Biochemist: The target is SixA, a bacterial phosphohistidine phosphatase from Pseudomonadota. Its sequence is: MNLILWRHAEAEDVAASLRIQRSTDLQRELTKRGEKQAEKMAAWLRPRLPEDTRVLVSPAVRTQQTARALTEHFQTLPDIAPGADVSAILAAIDWPSSTNLLLVGHQPWLGRLASLLIAGVEMDWSVKKAAVWWLCRRMREDEAQTVLRAVANPDLV

The starting design is an 86-residue minibinder: SSEEEEEREQKLLNVLNMFLLFLKKHPELREAGLSFGEIFKIFAKENPGIDKDLVEYFENFFKKYPDLEDIDDLIDYFLDYPKHHR

Predicted complex (target, then binder):
């Protein structure tokens, strides 16, 4: 099965007239450059994404906008919001999953989730804005194994 | 307590917002290749009224994340950081 991780594209900071609070952070929108990044990555994903993939998206506006470049048909999952814990994310997606998943989310939890599943320990791995980290869970000699199939960055596709 | 945690978070967010304004007033510093941690040291010297404990909190944050590329990263990582540093 595939676990595909997608970080939101470039977002506006909160302008000098607005202050960063937990609530105003959730409302940050993509920049024009971020919109182009999301469209580029959506074009890369579309011919490659299995049709049965569940698309789960953080409630933050920047992740919602990113996912909408790919599909209008996704589920908002509060458990993958900014600041989410990896253990809570795994519980919320019923990991290990039999269904292909695309998670649209945030650093640093994306890098911590990938490192936990691939290397067995949470580390602050760097996932670039708009990047796709494509993980695959497979059986080898009756053991479950999660491997990194691909990383696609917007400047490389 | 919950109230003490909220008060500390608001103090940290106040300093963050002051720093974001400083970055916008001084875009030349990032253009010159200074890291956010290096710029924060300049900011703190120009704002000696900020509690020393809060300055140390930010300096430790920038030591942990020395390679943040832009303000979007800074915000994403900083808002998560209180969960990892008690």
């Amino acid at each position: 099965m595939n676990l595909i991780l997608w970080r939101h594209a470039e977002a506006e900071d909160v302008a000098a007239s607005l202050r960063i609070q937990r609530s105003t952070d959730l409302q940050r929108e993509l920049t024009k450059r971020g919109e182009k990044q999301a469209e580029k990555m959506a074009a890369w994903l579309r011919p490659r994404l299995p049709e049965d993939t569940r698309v789960l998206v953080s409630p933050a506006v920047r992740t919602q906008q990113t996912a909408r470049a790919l599909t209008e048909h996704f589920q908002t999952l509060p458990d993958i919001a900014p600041g989410a814990d990896v253990s809570a994310i795994l519980a919320a997606i019923d990991w290990p999953s039999s269904t292909n998943l695309l998670l649209v989310g945030h650093q640093p939890w994306l890098g911590r989730l990938a490192s936990l599943l691939i290397a067995g320990v949470e580390m602050d791995w760097s996932v670039k804005k708009a990047a796709v980290w494509w993980l695959c869970r497979r059986m080898r000699e009756d053991e479950a194994q999660t491997v990194l199939r691909a990383v696609a960055n917007p400047d490389l596709v | 307590s919950s109230e003490e945690e909220e008060e500390r978070e608001q103090k940290l967010l106040n300093v963050l917002n002051m720093f974001l304004l400083f970055l916008k007033k001084h875009p030349e510093l990032r253009e010159a290749g200074l890291s956010f941690g290096e710029i924060f040291k300049i900011f703190a010297k120009e704002n000696p009224g900020i509690d020393k404990d809060l300055v140390e909190y930010f300096e430790n944050f920038f030591k942990k994340y020395p390679d943040l590329e832009d303000i979007d990263d800074l915000i994403d990582y900083f808002l998560d950081y209180p969960k990892h540093h008690r």

What site does it occupy?

Structural biologist: All structures and binding effects here come from computational prediction, with none measured in a laboratory. The site is rich in basic residues, including target R7, R28, R62, R112, K128 and K129. The binder's acidic helix 5 and the loop before it face these, while its helix 1 lies along the target stretch from D13 to R22.

Biochemist: The starting design is our running best. What does L to D at binder position 16 do?

Structural biologist: The variant is predicted to bind more weakly, so L16 stays. This helix 1 leucine only grazes target I20, and aspartate makes no lasting contact. Binder Q10 also loses its hydrogen bond to target Q21. A charge beside a hydrophobic residue may be unfavorable, but the contacts explain little.

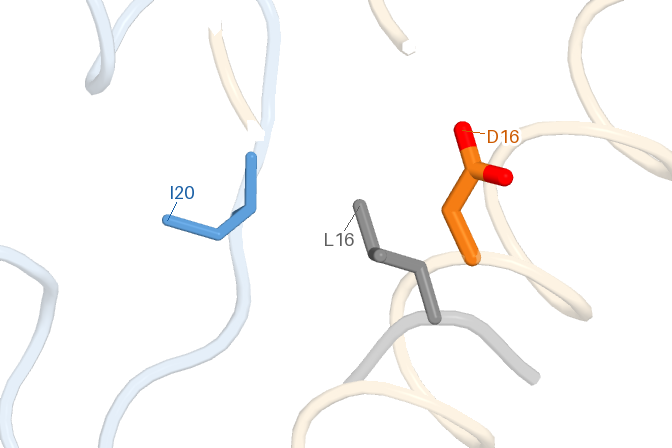
L to D at position 16, with the old side chain gray, the new one orange and target I20 blue. The close-ups each come from a single predicted structure, whose polar contacts are dashed; the text follows the consensus of the predictions, so the two can differ.

Biochemist: What about Y to D at position 65, D to N at position 76 and L to A at position 79?

Structural biologist: Computed binding goes down sharply, and the variant is dropped. Originally, binder Y65 hydrogen-bonds to target R112 and D124, binder D76 pairs with target R7, R28 and R62, and binder L79 rests against target I20 and D25. The variant cannot be placed reliably, and the three effects cannot be separated.

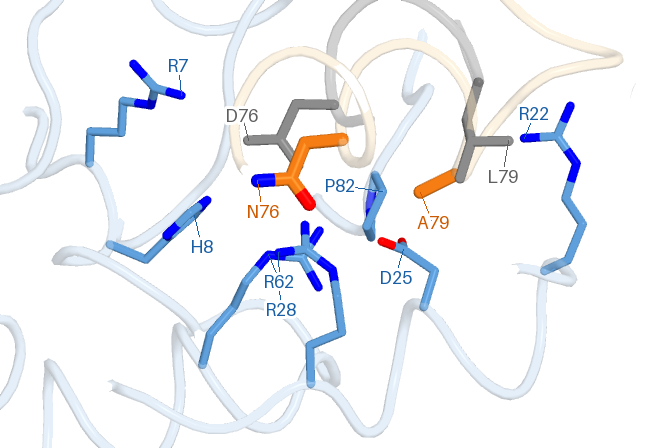
D to N at position 76 and L to A at position 79, overlaid on the earlier pose near target R7, D25, R28 and R62.

Biochemist: And D to Y at position 72 alone?

Structural biologist: It is predicted to bind far more weakly, so D72 stays. This helix 5 aspartate forms a salt bridge with target R28, hydrogen-bonds to the backbone of target A11 and touches target K129. Tyrosine leaves no dependable binding arrangement, suggesting that the spot suits a small, charged side chain.

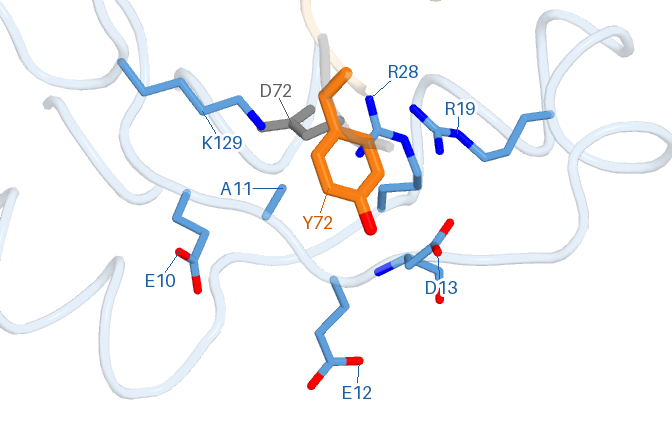
D to Y at position 72, with target A11, R28 and K129.

Biochemist: Take K to A at position 24, D to S at position 70 and H to K at position 84.

Structural biologist: Computed binding goes down, and none is kept. Alanine gives up a salt bridge to target D13 and a hydrogen bond to the target V14 backbone. Serine reduces a salt bridge with target K129 to a hydrogen bond. The new lysine pairs with target D85 but sits against positive target R112, which histidine only brushes. The losses plausibly outweigh the gain.

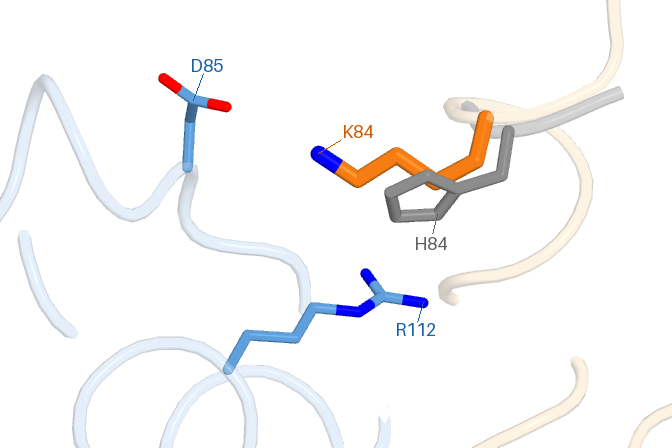
H to K at position 84, with target D85 and R112.

Biochemist: How about Q to Y at position 10 with Y to R at position 77?

Structural biologist: That variant is predicted to bind much more weakly and is set aside. Position 10 loses its hydrogen bond to target Q21, and position 77 its hold on target Q107. Arginine gains a salt bridge with target D124 but approaches the like charge of target R112. Binder D72 and D76 also lose hydrogen bonds, so helix 5 may sit less well.

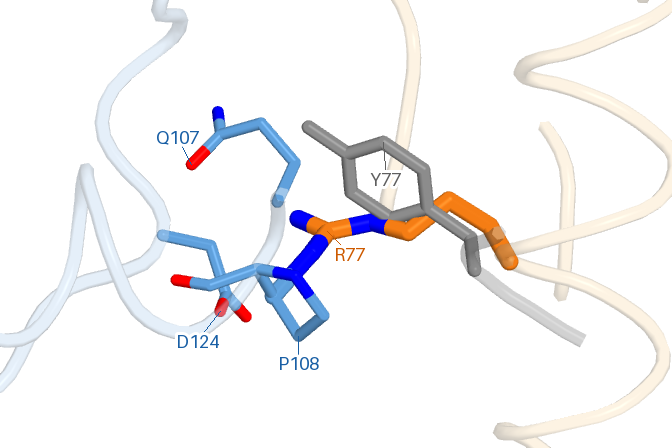
Y to R at position 77, with target Q107, P108 and D124.

Biochemist: What follows from K to D at position 24 and E to Q at position 69?

Structural biologist: Computed binding goes down, leaving the running best unchanged. Binder K24 pairs with target D13, and binder E69, in the loop, with target K128. Neither replacement holds a contact, so losing one or both charge pairs is the likely cost.

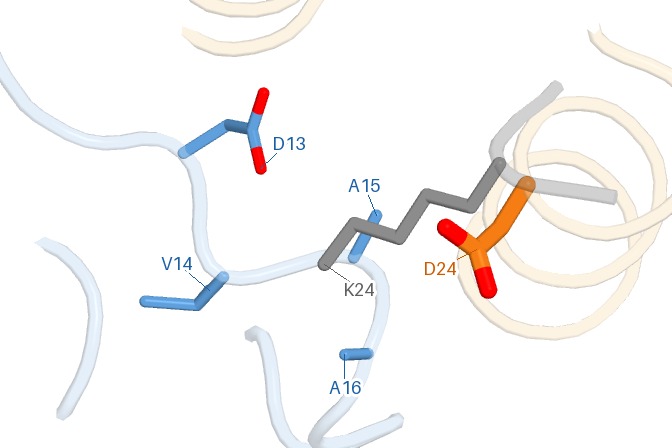
K to D at position 24, with target D13 and V14.

Biochemist: And Q to T at position 10 with D to L at position 80?

Structural biologist: The variant is predicted to bind more weakly and is discarded. Threonine loses the hydrogen bond to target Q21. On helix 5, leucine keeps contact with target P108 and adds P82 and G83, but forfeits the salt bridge to target R112. The extra packing apparently cannot repay the lost polar contacts.

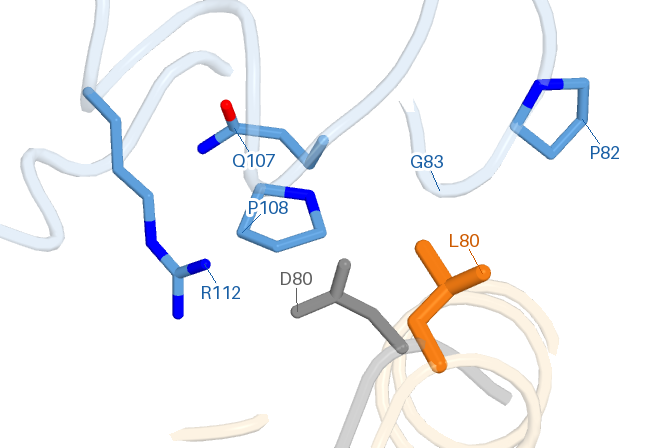
D to L at position 80, with target P82, G83, P108 and R112.

Biochemist: What does N to T at position 17 do?

Structural biologist: Computed binding goes down, so N17 remains. Threonine still touches target R19 and hydrogen-bonds to the target I20 backbone, but neither it nor binder I75 now nestles against I20. Binder L20 gains that contact, perhaps without fully compensating.

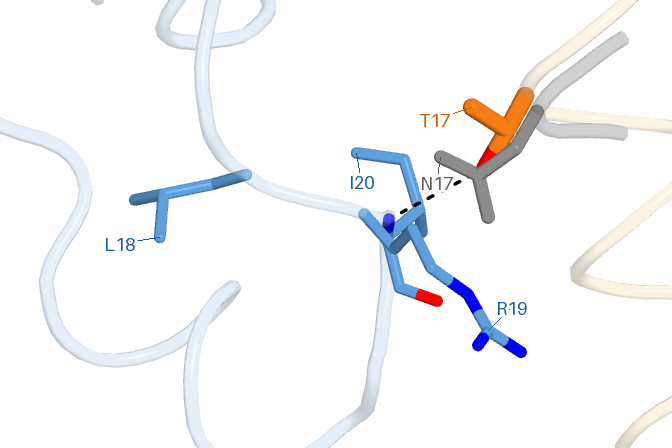
N to T at position 17, with target L18, R19 and I20.

Biochemist: And Y to L at position 77?

Structural biologist: It is predicted to bind more weakly, and Y77 stays. Leucine still lies against target Q107 and P108 but cannot make tyrosine's hydrogen bond to Q107. Arginine here also lacks that bond, which suggests that it matters alongside packing.

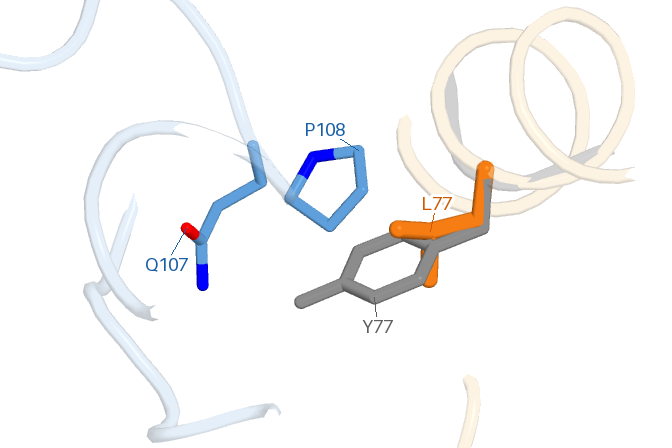
Y to L at position 77, with target Q107 and P108.

Biochemist: Take E to P at position 3, D to E at position 76 and L to W at position 79.

Structural biologist: Computed binding goes up, and this becomes the running best. Position 3 has no stable target contact either way. The longer glutamate keeps the links to target R7, H8 and R62, gives up R28, and reaches target H106 and the Q107 backbone. It also escapes the like charge of target D25. Tryptophan spreads over target I20, Q21, R22 and P82 and hydrogen-bonds to D25. This variant alone cannot apportion the credit.

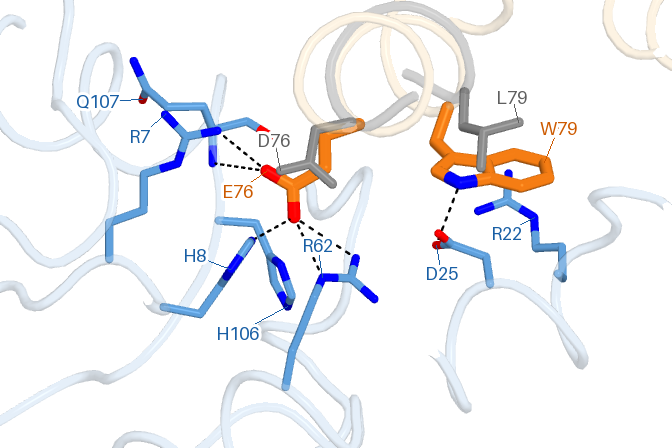
D to E at position 76 and L to W at position 79, with target R7, H8, D25, R62 and H106.

Biochemist: What about L to Y at position 16, N to K at position 17 and K to E at position 83?

Structural biologist: The variant is predicted to bind far more weakly and is dropped. Tyrosine settles against target I20, but lysine loses asparagine's packing and its bond to the I20 backbone. Glutamate loses a hydrogen bond to the target G83 backbone, and binder N14 loses one to target R19. A loosened helix 1 may be part of the cause.

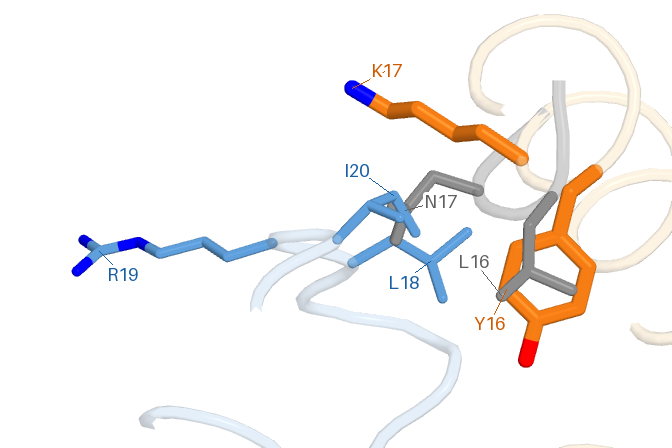
N to K at position 17 and L to Y at position 16, with target L18, R19 and I20.

Biochemist: And D to A at position 72 with E to T at position 76?

Structural biologist: Computed binding goes down steeply, so both acids stay. Their salt bridges to target R7, R28, R62 and K129 vanish, and the binder adopts another pose, with alanine against target W125 and threonine just skimming target S126, K128 and W133. The acids probably fix where helix 5 sits.

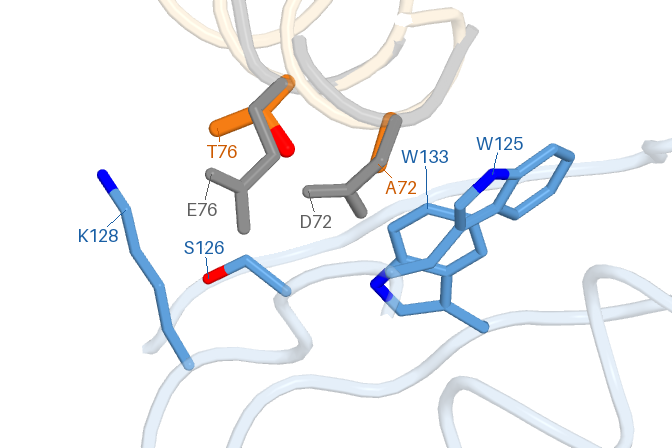
E to T at position 76 and D to A at position 72, with the old binder overlaid on the new pose near target W125, S126, K128 and W133.

Biochemist: What does W to L at position 79 do?

Structural biologist: It is predicted to bind more tightly and becomes the running best. Leucine covers less, touching target I20 and D25, but its backbone hydrogen bond to target R22 returns, as does binder D72's bond to target A11. The smaller residue may let the helix seat better. The earlier gain therefore traces to binder P3 and E76, with the contacts pointing to E76.

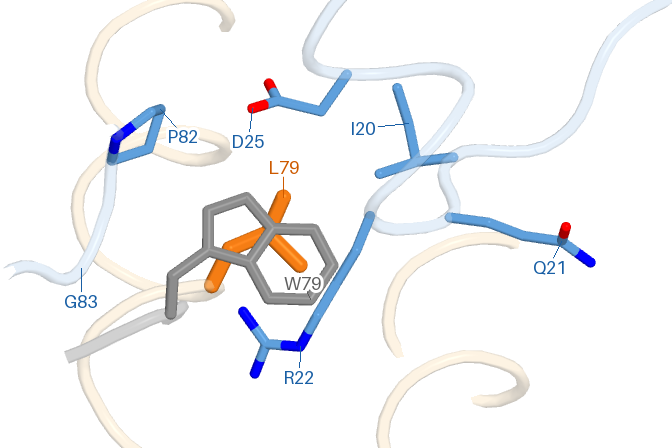
W to L at position 79, with target I20, R22 and D25.

Biochemist: How about K to R at position 11 and K to L at position 83?

Structural biologist: Computed binding goes up, and both join the running best. Neither residue at position 11 steadily engages the target. Binder K83 lies against target R22 and G83, putting two positive charges close together. Leucine keeps the packing without that repulsion, a likely explanation, although the replacements are not tested separately.

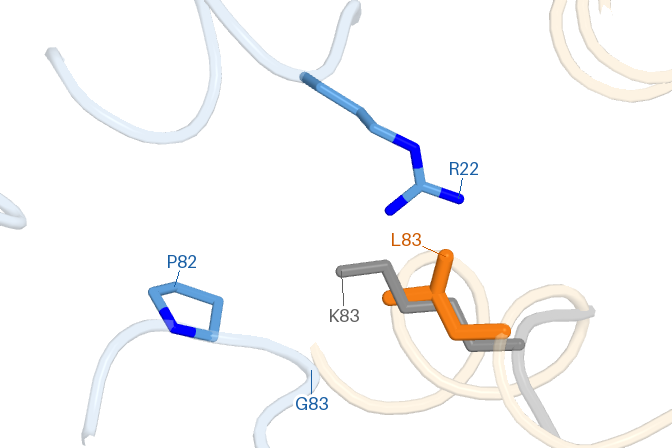
K to L at position 83, with target R22, P82 and G83.

Biochemist: Take I to Y at position 71, I to N at position 75 and L to R at position 79.

Structural biologist: That variant is predicted to bind much more weakly and is not kept. Tyrosine adds contact with target V14, while asparagine trades packing against target D13 and I20 for a hydrogen bond to target D25. Arginine pairs with D25 too, but lies near positive target R22 and R62. The binder shifts, and its E9 and N14 lose their partners. Repulsion and lost hydrophobic contact may both contribute.

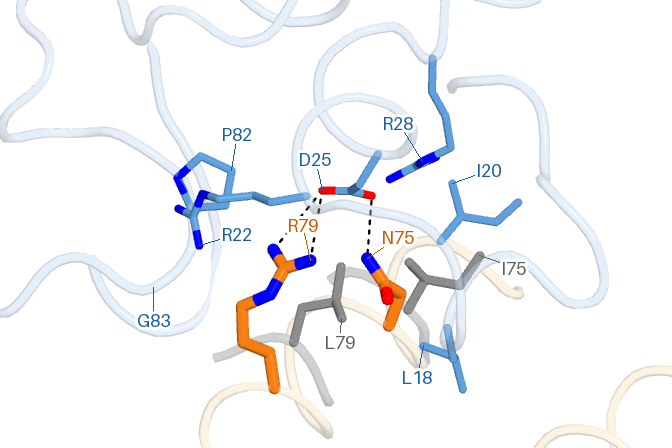
L to R at position 79 and I to N at position 75, with target I20, R22 and D25.

Biochemist: And Y to L at position 65 with E to H at position 69?

Structural biologist: Computed binding goes down a long way, and the running best stands. Both loop positions disengage, removing tyrosine's hydrogen bonds to target R112 and D124 and glutamate's salt bridge to target K128. Binder K64 also loses its pairing with target D124. The loop seems to be an important support, though each residue's share is unclear.

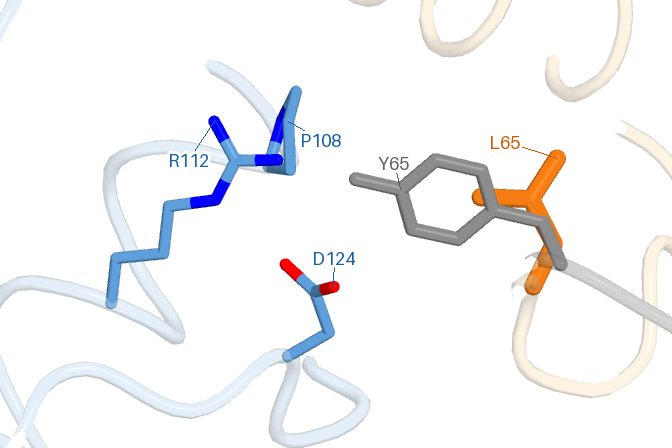
Y to L at position 65, with target P108, R112 and D124.

Biochemist: What does D to P at position 72 do?

Structural biologist: It is predicted to bind far more weakly, so D72 is retained. Aspartate links target A11, R28 and K129, whereas the proline variant has no trustworthy placement. Proline may disturb the backbone, but tyrosine and alanine here also accompany large losses, so the missing carboxylate is the simplest shared explanation.

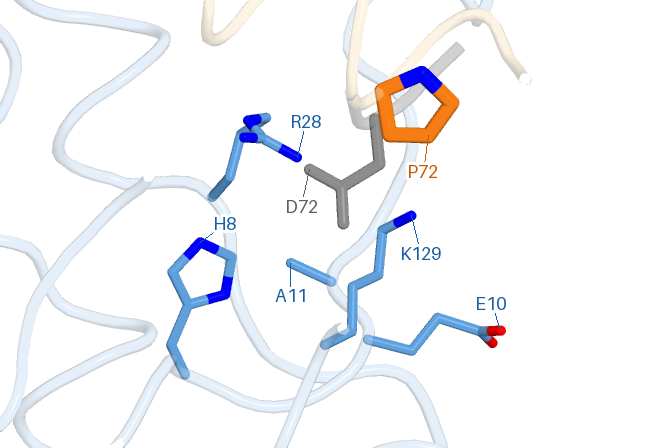
D to P at position 72, with target A11, R28 and K129.

Biochemist: Which design is best overall?

Structural biologist: The one carrying E to P at position 3, K to R at position 11, D to E at position 76 and K to L at position 83. It is predicted to bind far more tightly than the start, with a confidently modelled interface. Its sequence is: SSPEEEEREQRLLNVLNMFLLFLKKHPELREAGLSFGEIFKIFAKENPGIDKDLVEYFENFFKKYPDLEDIDDLIEYFLDYPLHHR

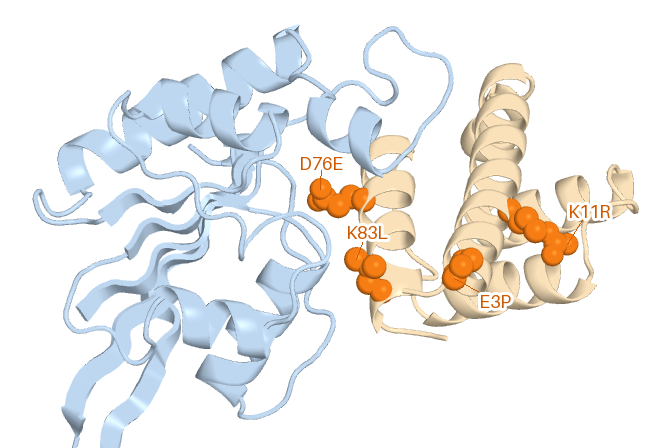
The final complex, with the target pale blue, the binder pale orange and side chains that differ from the start as orange spheres.

Biochemist: So what does this target want from a binder?

Structural biologist: The predictions favor an acidic helix set into the basic site. Aspartate at position 72 engages target R28 and K129, and glutamate at 76 reaches target R7, H8, R62 and H106. Binder E69, D70, D73 and D80 supply surrounding salt bridges. Tyrosines at 65 and 77 combine packing with hydrogen bonds, while on helix 1, asparagine at 17 fits target R19 and I20, and lysine at 24 meets target D13. Aliphatic side chains appear to suit positions 71, 75, 79 and 83, with leucine preferred over tryptophan at 79.

They argue against removing the acids at 72 and 76, putting an acid at 16, placing positive charge beside the target's arginines, or trading polar bonds for packing alone. The evidence is most direct at positions 16, 17, 72, 77 and 79, where single replacements isolate the effect.